User: The target is a response regulator receiver protein from Pseudomonadota, possibly just one domain of it. Where does this 74-residue minibinder sit on it?

Target: MATEQWVAIVDDDEAFRKSLERVFRSAGFHVESFGGAESFLAGYIPKDEACIILDLRMPFVGGLELHERMKARGIDLPVIIYTGNADVPVTVRAMQAGTFAVLEKPLSNELLIEQVRLAIASTRGRRARRGQIAVARARLALLTERERETALHLVDGLSAREVADRLGISPRTVEAHRMNLFRKLEIKSGAELSRLFVLAELGDV

Starting binder: MSEIERELERILREYEDFRRVFEFRMGIEAKSFFVSGSPDARRYILAQMRNLFKFFEIYSRRLIERLERLIEKL

Predicted complex (target, then binder):
Amino acid sequence: MATEQWVAIVDDDEAFRKSLERVFRSAGFHVESFGGAESFLAGYIPKDEACIILDLRMPFVGGLELHERMKARGIDLPVIIYTGNADVPVTVRAMQAGTFAVLEKPLSNELLIEQVRLAIASTRGRRARRGQIAVARARLALLTERERETALHLVDGLSAREVADRLGISPRTVEAHRMNLFRKLEIKSGAELSRLFVLAELGDV
Amino acid sequence: MSEIERELERILREYEDFRRVFEFRMGIEAKSFFVSGSPDARRYILAQMRNLFKFFEIYSRRLIERLERLIEKL
């Protein structure tokens, strides 16, 4: 069964928007297009395999602001900004927002389609990373407050004695916390503990 | 302060801003890669690192162009 692939286009230039619709439909994508950020936010229906192409400069709400609003609303789409004006501040904001790509006009239809395919293909990997973060956070949530305090100091490389001194408890109590948290987490080593904390500290970027 | 000096100060601020965000994002991706066991997550991470360098290309080209214009004014 073939999975339907979708492209959302947000651009206030109707002629350009219609031109892109034709390009992507001819390439086998389903297409939804919107004349501005508000119509997209009001009318978009989530798709499993999709990306969005945003014009940078639109009246009222520009493409970067739209991307930031999408993140705030939990709209999880790979974002491509397609613009004639990519300067350094735009590039910094795009990078901060986690934009998939900034593409400069003009780009051949072939290269634009390739970037869209790459963006859609990134979905499985992005979901896998988010899944790993969620699992790590859920596993660490099983720890008591004392076990979590102990784990944080162990990850920082403190010895049981150093942790005991820091927490104002005996080294014997620290070792009990260590054994309990290792059991709860089903891990064998400090290295495995460190990996869980690194994963859990990663944001959804 | 001259027009050239003001423009150079803007260039340097933009360089600093880009460098800080780039280093932060690259650092996250590097950490994520070395702790990830998922092949799909690792592919995504490498793709993200590549995309960060694509942003670097745009950034580099823009600042070079601006410096060339300042050189021409001297």

Reply: The binder's two helices and connecting loop cover the target's helical stretch from Val88 to Gln96, the strand around Val102, and helical patches around Arg129 and Val198. All structures and outcomes here are computed, by comparing predicted interfaces, and none is measured. Each variant is judged against the parent, the best design so far.

User: Binder Val21 rests against the target's Val92, Met95 and Gln96. Is V21S likely to gain or lose affinity?

Reply: It is predicted to lose a great deal. Ser21 hydrogen-bonds to target Gln96 but gives up the valine's packing, and binder Arg25 leaves target Val205. A polar bond probably cannot make up for uncovering this greasy patch.

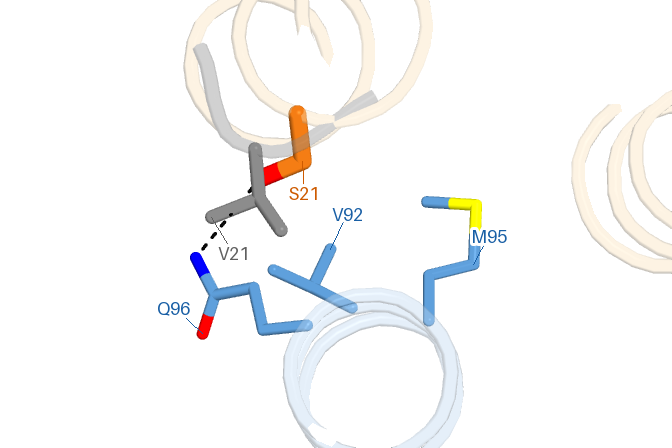
V21S beside target Val92, Met95 and Gln96, with the old side chain gray, the new one orange and target residues blue. Only one of the repeated predictions is pictured each time, with dashes for its possible hydrogen bonds; the text goes by what most predictions agree on, which may be fewer bonds.

User: Binder Val35 lies on target Arg195, Val198 and Leu199. Is V35K an improvement on the parent?

Reply: No, it is modelled as a large step backward. The variant has no reliable placement, so its contacts are unknown. A long, positive lysine may be unwelcome beside hydrophobic side chains and an arginine.

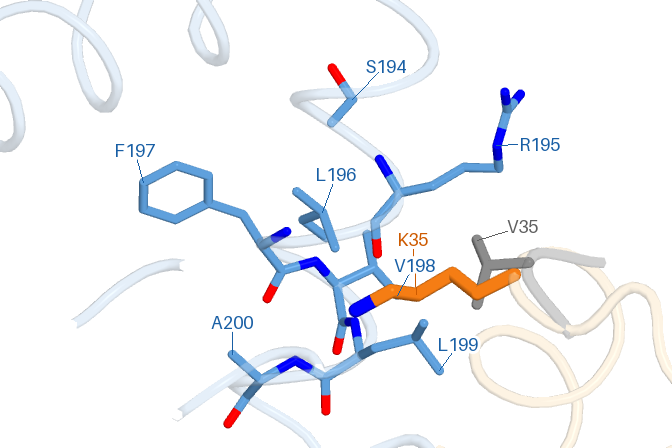
V35K laid onto the parent's pose, near target Arg195, Val198 and Leu199.

User: Binder Ile45 only grazes target Arg129. Does I45A make a better or a worse binder?

Reply: A better binder, by prediction, and it becomes the parent. Ala45 still just brushes Arg129, but binder Ser32 gains a hydrogen bond to that arginine, while binder Asn51 loses its bond to the backbone of target Phe100. Trimming the side chain may give Arg129 room to settle.

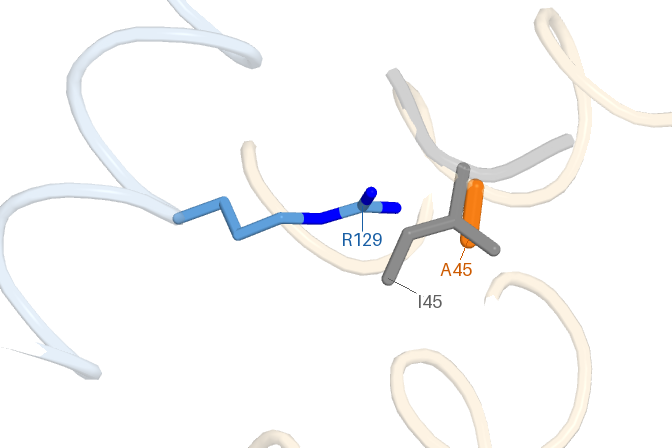
I45A beside target Arg129.

User: In this parent, binder Phe18 contacts target Val92 and Met95. Does F18M help or hurt?

Reply: It is predicted to hurt. Met18 keeps Val92 but loses Met95, although binder Phe55 picks up target Phe100. The broad, rigid ring probably covers this helix face better than a flexible chain.

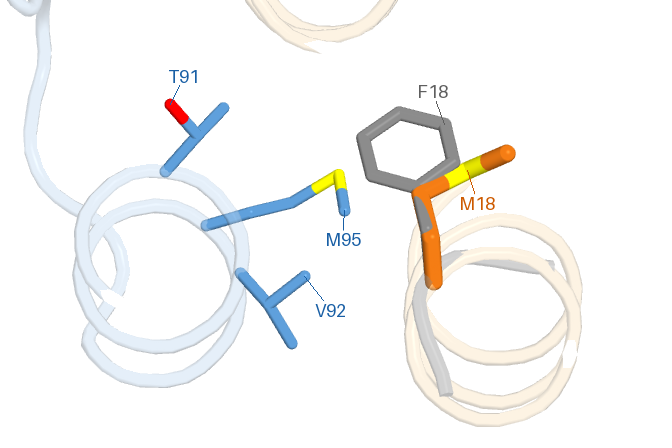
F18M with target Thr91, Val92 and Met95.

User: Binder Asp40 sits against target Arg124 and forms a salt bridge with it. Does D40L improve binding, or is it a liability?

Reply: It's a severe predicted liability, leaving no dependable model of the complex. Leucine cannot pair with the arginine's charge, which suggests the bridge helps position the binder.

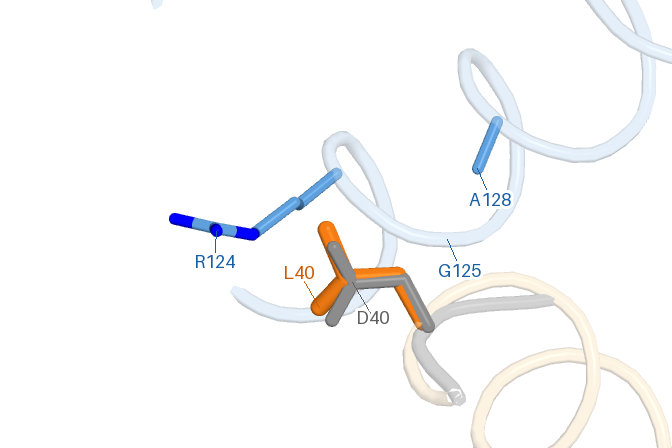
D40L superimposed on the parent's pose, near target Arg124, Gly125 and Ala128.

User: Binder Asp17 and Ala45 skim target Val92 and Arg129 respectively, and binder Asn51 leans on target Phe100. Should D17V+A45M+N51F gain or lose affinity?

Reply: A large loss is expected. Val17 and Met45 now press on those same neighbors, and Phe51 spreads over target Thr99, Phe100 and Ala101. However, binder Glu14 loses target Pro89, binder Phe55 loses Thr99, and the bond from binder Ser32 to Arg129 disappears. Added bulk may displace better interactions, though no single swap can be blamed.

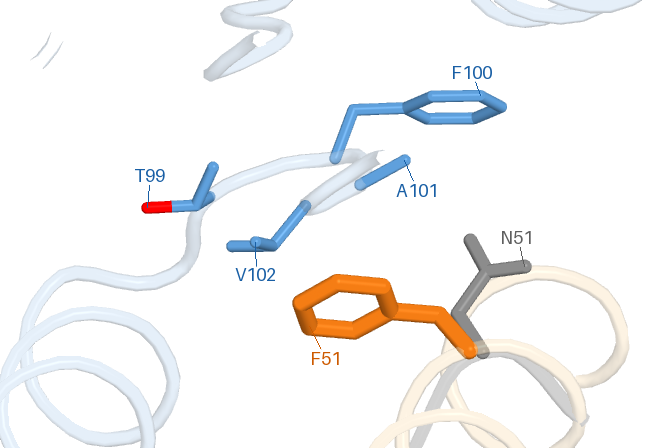
N51F with target Thr99, Phe100, Ala101 and Val102.

User: D40V also replaces the binder aspartate paired with target Arg124. Does it improve on the parent?

Reply: No, the prediction is a major setback, again without a trustworthy pose. Hydrophobic residues of different shapes fare alike here, pointing to the missing negative charge as the likely cause.

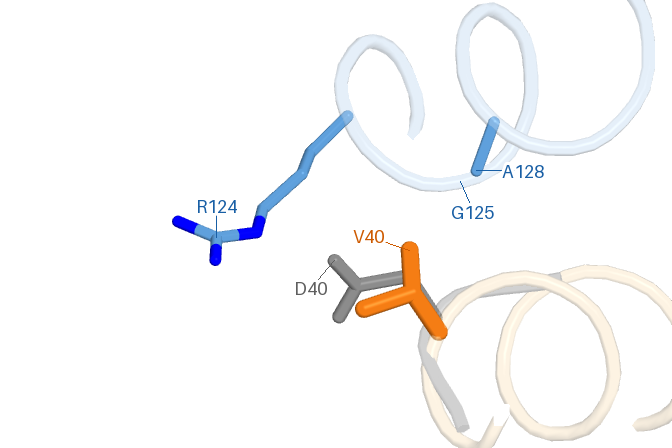
D40V laid onto the parent's pose, near target Arg124, Gly125 and Ala128.

User: Binder Glu14 lies along target Val88 and Pro89. Is the binder better or worse with E14K?

Reply: Worse, as modelled. Lys14 stays on Val88 but lets go of Pro89. That lost packing may matter, as may the charge reversal, although the glutamate has no salt bridge to the target to lose.

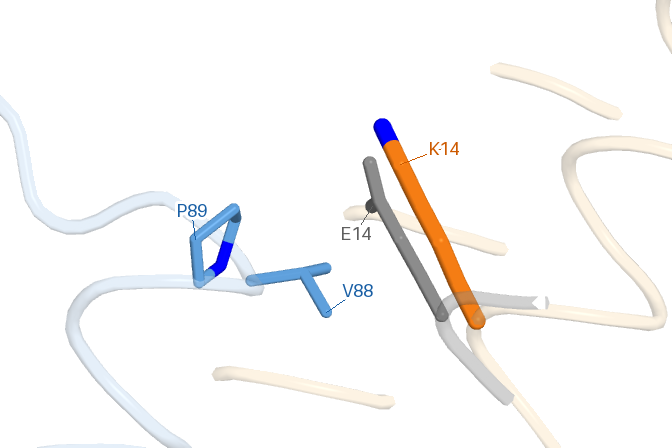
E14K beside target Val88 and Pro89.

User: Binder Leu63 also touches target Val88. Does L63K help or hurt?

Reply: Neither, by prediction, so the parent stays. Lys63 hardly reaches Val88, suggesting that the leucine's contact is peripheral and contributes little.

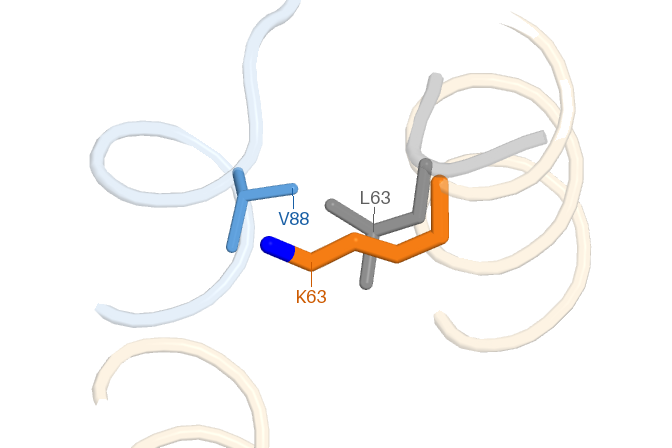
L63K beside target Val88.

User: Binder Ala41 nestles against target Ala128. Is A41G a benefit or a liability?

Reply: It is computed to be neutral and isn't kept. Gly41 makes no consistent target contact. Binder Ser36 loses its bond to target Gln132 and binder Asp40 its packing against target Arg124, while binder Ile28 gains target Leu202. These shifts may roughly cancel.

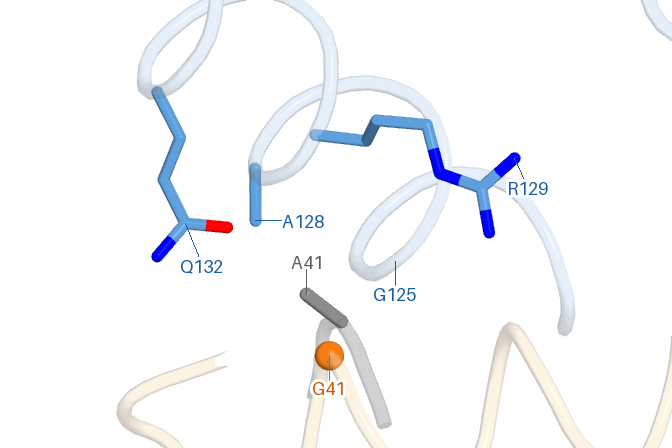
A41G with target Gly125, Ala128, Arg129 and Gln132.

User: Binder Gly37 brushes target Gln132, binder Phe56 has no lasting target contact, and binder Arg62 bonds to the target's Ala86 backbone and pairs with its Glu104. Is G37D+F56A+R62K likely to gain or lose affinity?

Reply: It is predicted to gain, and all three swaps pass into the parent. Asp37 hydrogen-bonds to Gln132, Ala56 stays off the target, and Lys62 keeps the arginine's interactions while adding a hydrogen bond to target Asn85. The new polar bonds are a plausible reason, but the swaps' separate effects are unknown.

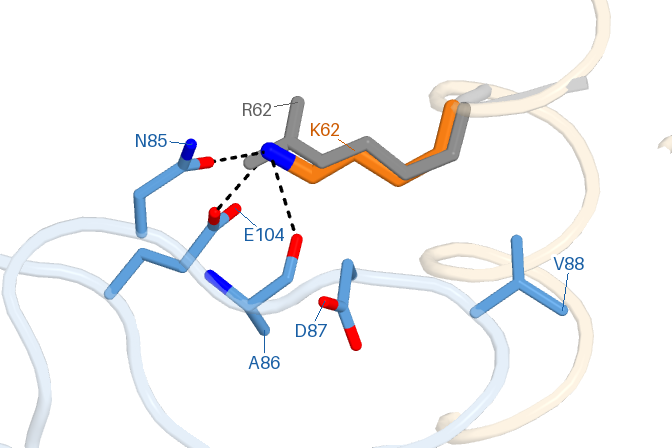
R62K with target Asn85, Ala86 and Glu104.

User: On the binder, Val21 covers target Val92, Met95 and Gln96, Ser36 bonds to target Gln132, and Phe55 sits among target Thr91, Ala94, Met95, Thr99, Ala101 and Val102. Is V21E+S36L+F55M an improvement?

Reply: No, a predicted step backward. Glu21 keeps the valine's neighbors, and Leu36 trades the hydrogen bond for packing against target Arg129, Gln132 and Leu199. Met55 retains only Ala94, Ala101 and Val102. Some contacts form elsewhere, but binder Lys62 loses target Asn85. An underfilled pocket, a charge on a greasy patch or the lost bonds could each contribute.

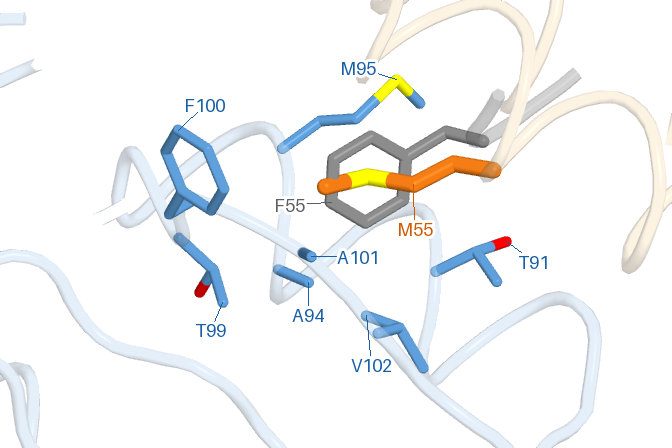
F55M among target Thr91, Ala94, Met95, Ala101 and Val102.

User: Binder Lys31 touches target Val198, binder Asp37 bonds to target Gln132, and binder Tyr44 lies across target Ser122, Gly125, Arg126 and Arg129. Does K31R+D37I+Y44F give a better or a worse binder?

Reply: Neither; it is expected to stay comparable, and the parent is unchanged. Arg31 and Phe44 preserve the packing, while the backbones of binder Ile37 and Ser38 bond to Gln132. In this combination the tyrosine hydroxyl seems dispensable, and the loop backbone may stand in for the aspartate.

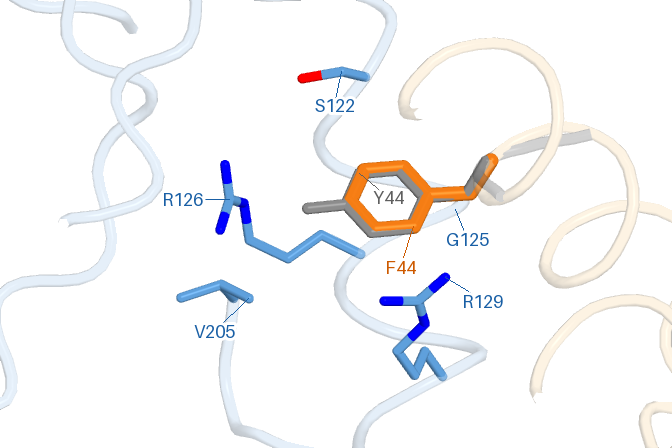
Y44F with target Ser122, Gly125, Arg126 and Arg129.

User: F55S changes only the binder ring lodged between the target's Met95 helix and Val102 strand. Does it help or hurt?

Reply: It hurts, according to the prediction. Ser55 touches just Met95. Binder Asn51 regains its bond to the target's Phe100 backbone, but binder Lys62 loses target Asn85. Serine probably leaves the pocket largely empty, consistent with the poorer coverage by methionine.

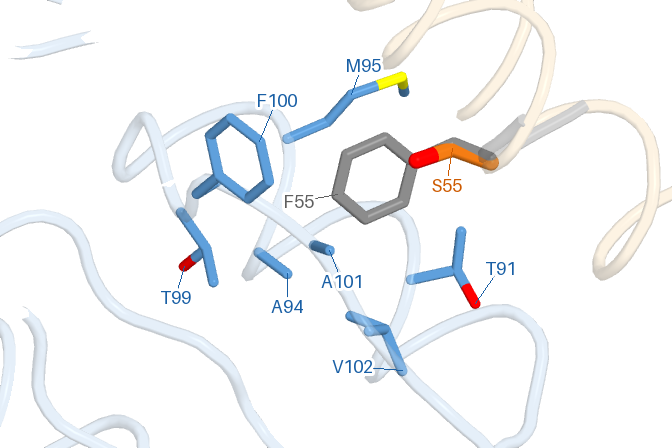
F55S among target Thr91, Ala94, Met95, Ala101 and Val102.

User: Binder Ile28 makes only glancing contact with target Arg129, Leu202 and Val205. Does I28K improve binding, or is it a liability?

Reply: Neither; it is modelled as neutral and isn't carried forward. Lys28 hydrogen-bonds to the backbone of target Gly203 and rests against that residue and Val205. Contacts with a probably mobile chain end may be worth little.

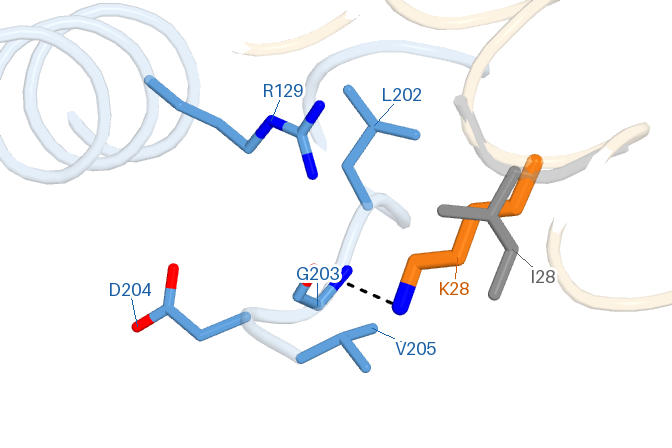
I28K with target Arg129, Leu202, Gly203 and Val205.

User: Binder Tyr59 leans on target Val88. Is Y59V likely to gain or lose affinity?

Reply: A gain is predicted, making this the parent. Val59 keeps Val88 and also reaches target Thr91. A compact, branched side chain may fit against this helix more snugly than the long ring.

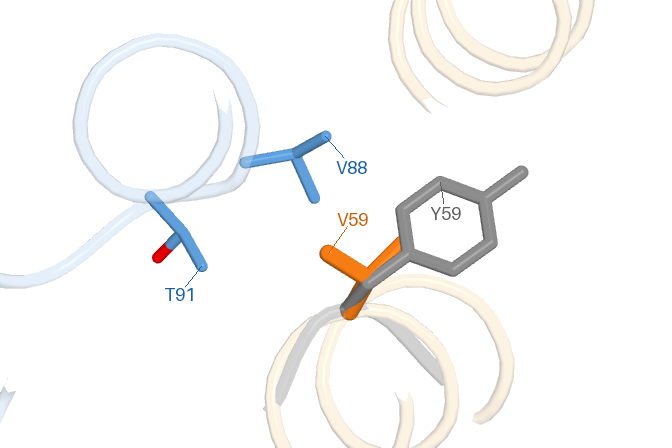
Y59V beside target Val88 and Thr91.

User: Which design is best overall?

Reply: The one carrying G37D+I45A+F56A+Y59V+R62K. It is predicted to be far better than the start, with a confidently modelled interface.

Its sequence: MSEIERELERILREYEDFRRVFEFRMGIEAKSFFVSDSPDARRYALAQMRNLFKFAEIVSRKLIERLERLIEKL

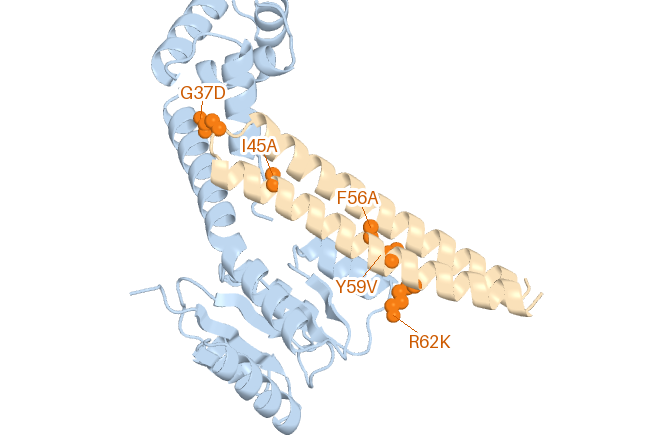
The whole final complex, with the target pale blue, the binder pale orange and side chains that differ from the start as orange spheres.

User: What does this target want from a binder?

Reply: The predictions favor hydrophobic cover around target Val92 and Met95, supplied by binder Phe18 and Val21, with the ring of binder Phe55 filling the neighboring pocket. They also favor nonpolar binder Val35 against target Val198 and Leu199, and acidic binder Asp40 opposite target Arg124.

Around those anchors, they prefer compact side chains at binder positions 45 and 59. Hydrogen bonds from the binder loop to target Gln132 and a positive residue at binder position 62 facing target Glu104 accompany the best design, though neither is tested alone. Binder positions 28, 41 and 63 tolerate the swaps tried.

On the binder, the predictions argue against a hydrophobic residue at 40, lysine at 35 or 14, serine at 21, and removing the rings at 18 or 55. They also caution against adding bulk at several sites at once, since new contacts can come at the expense of existing ones.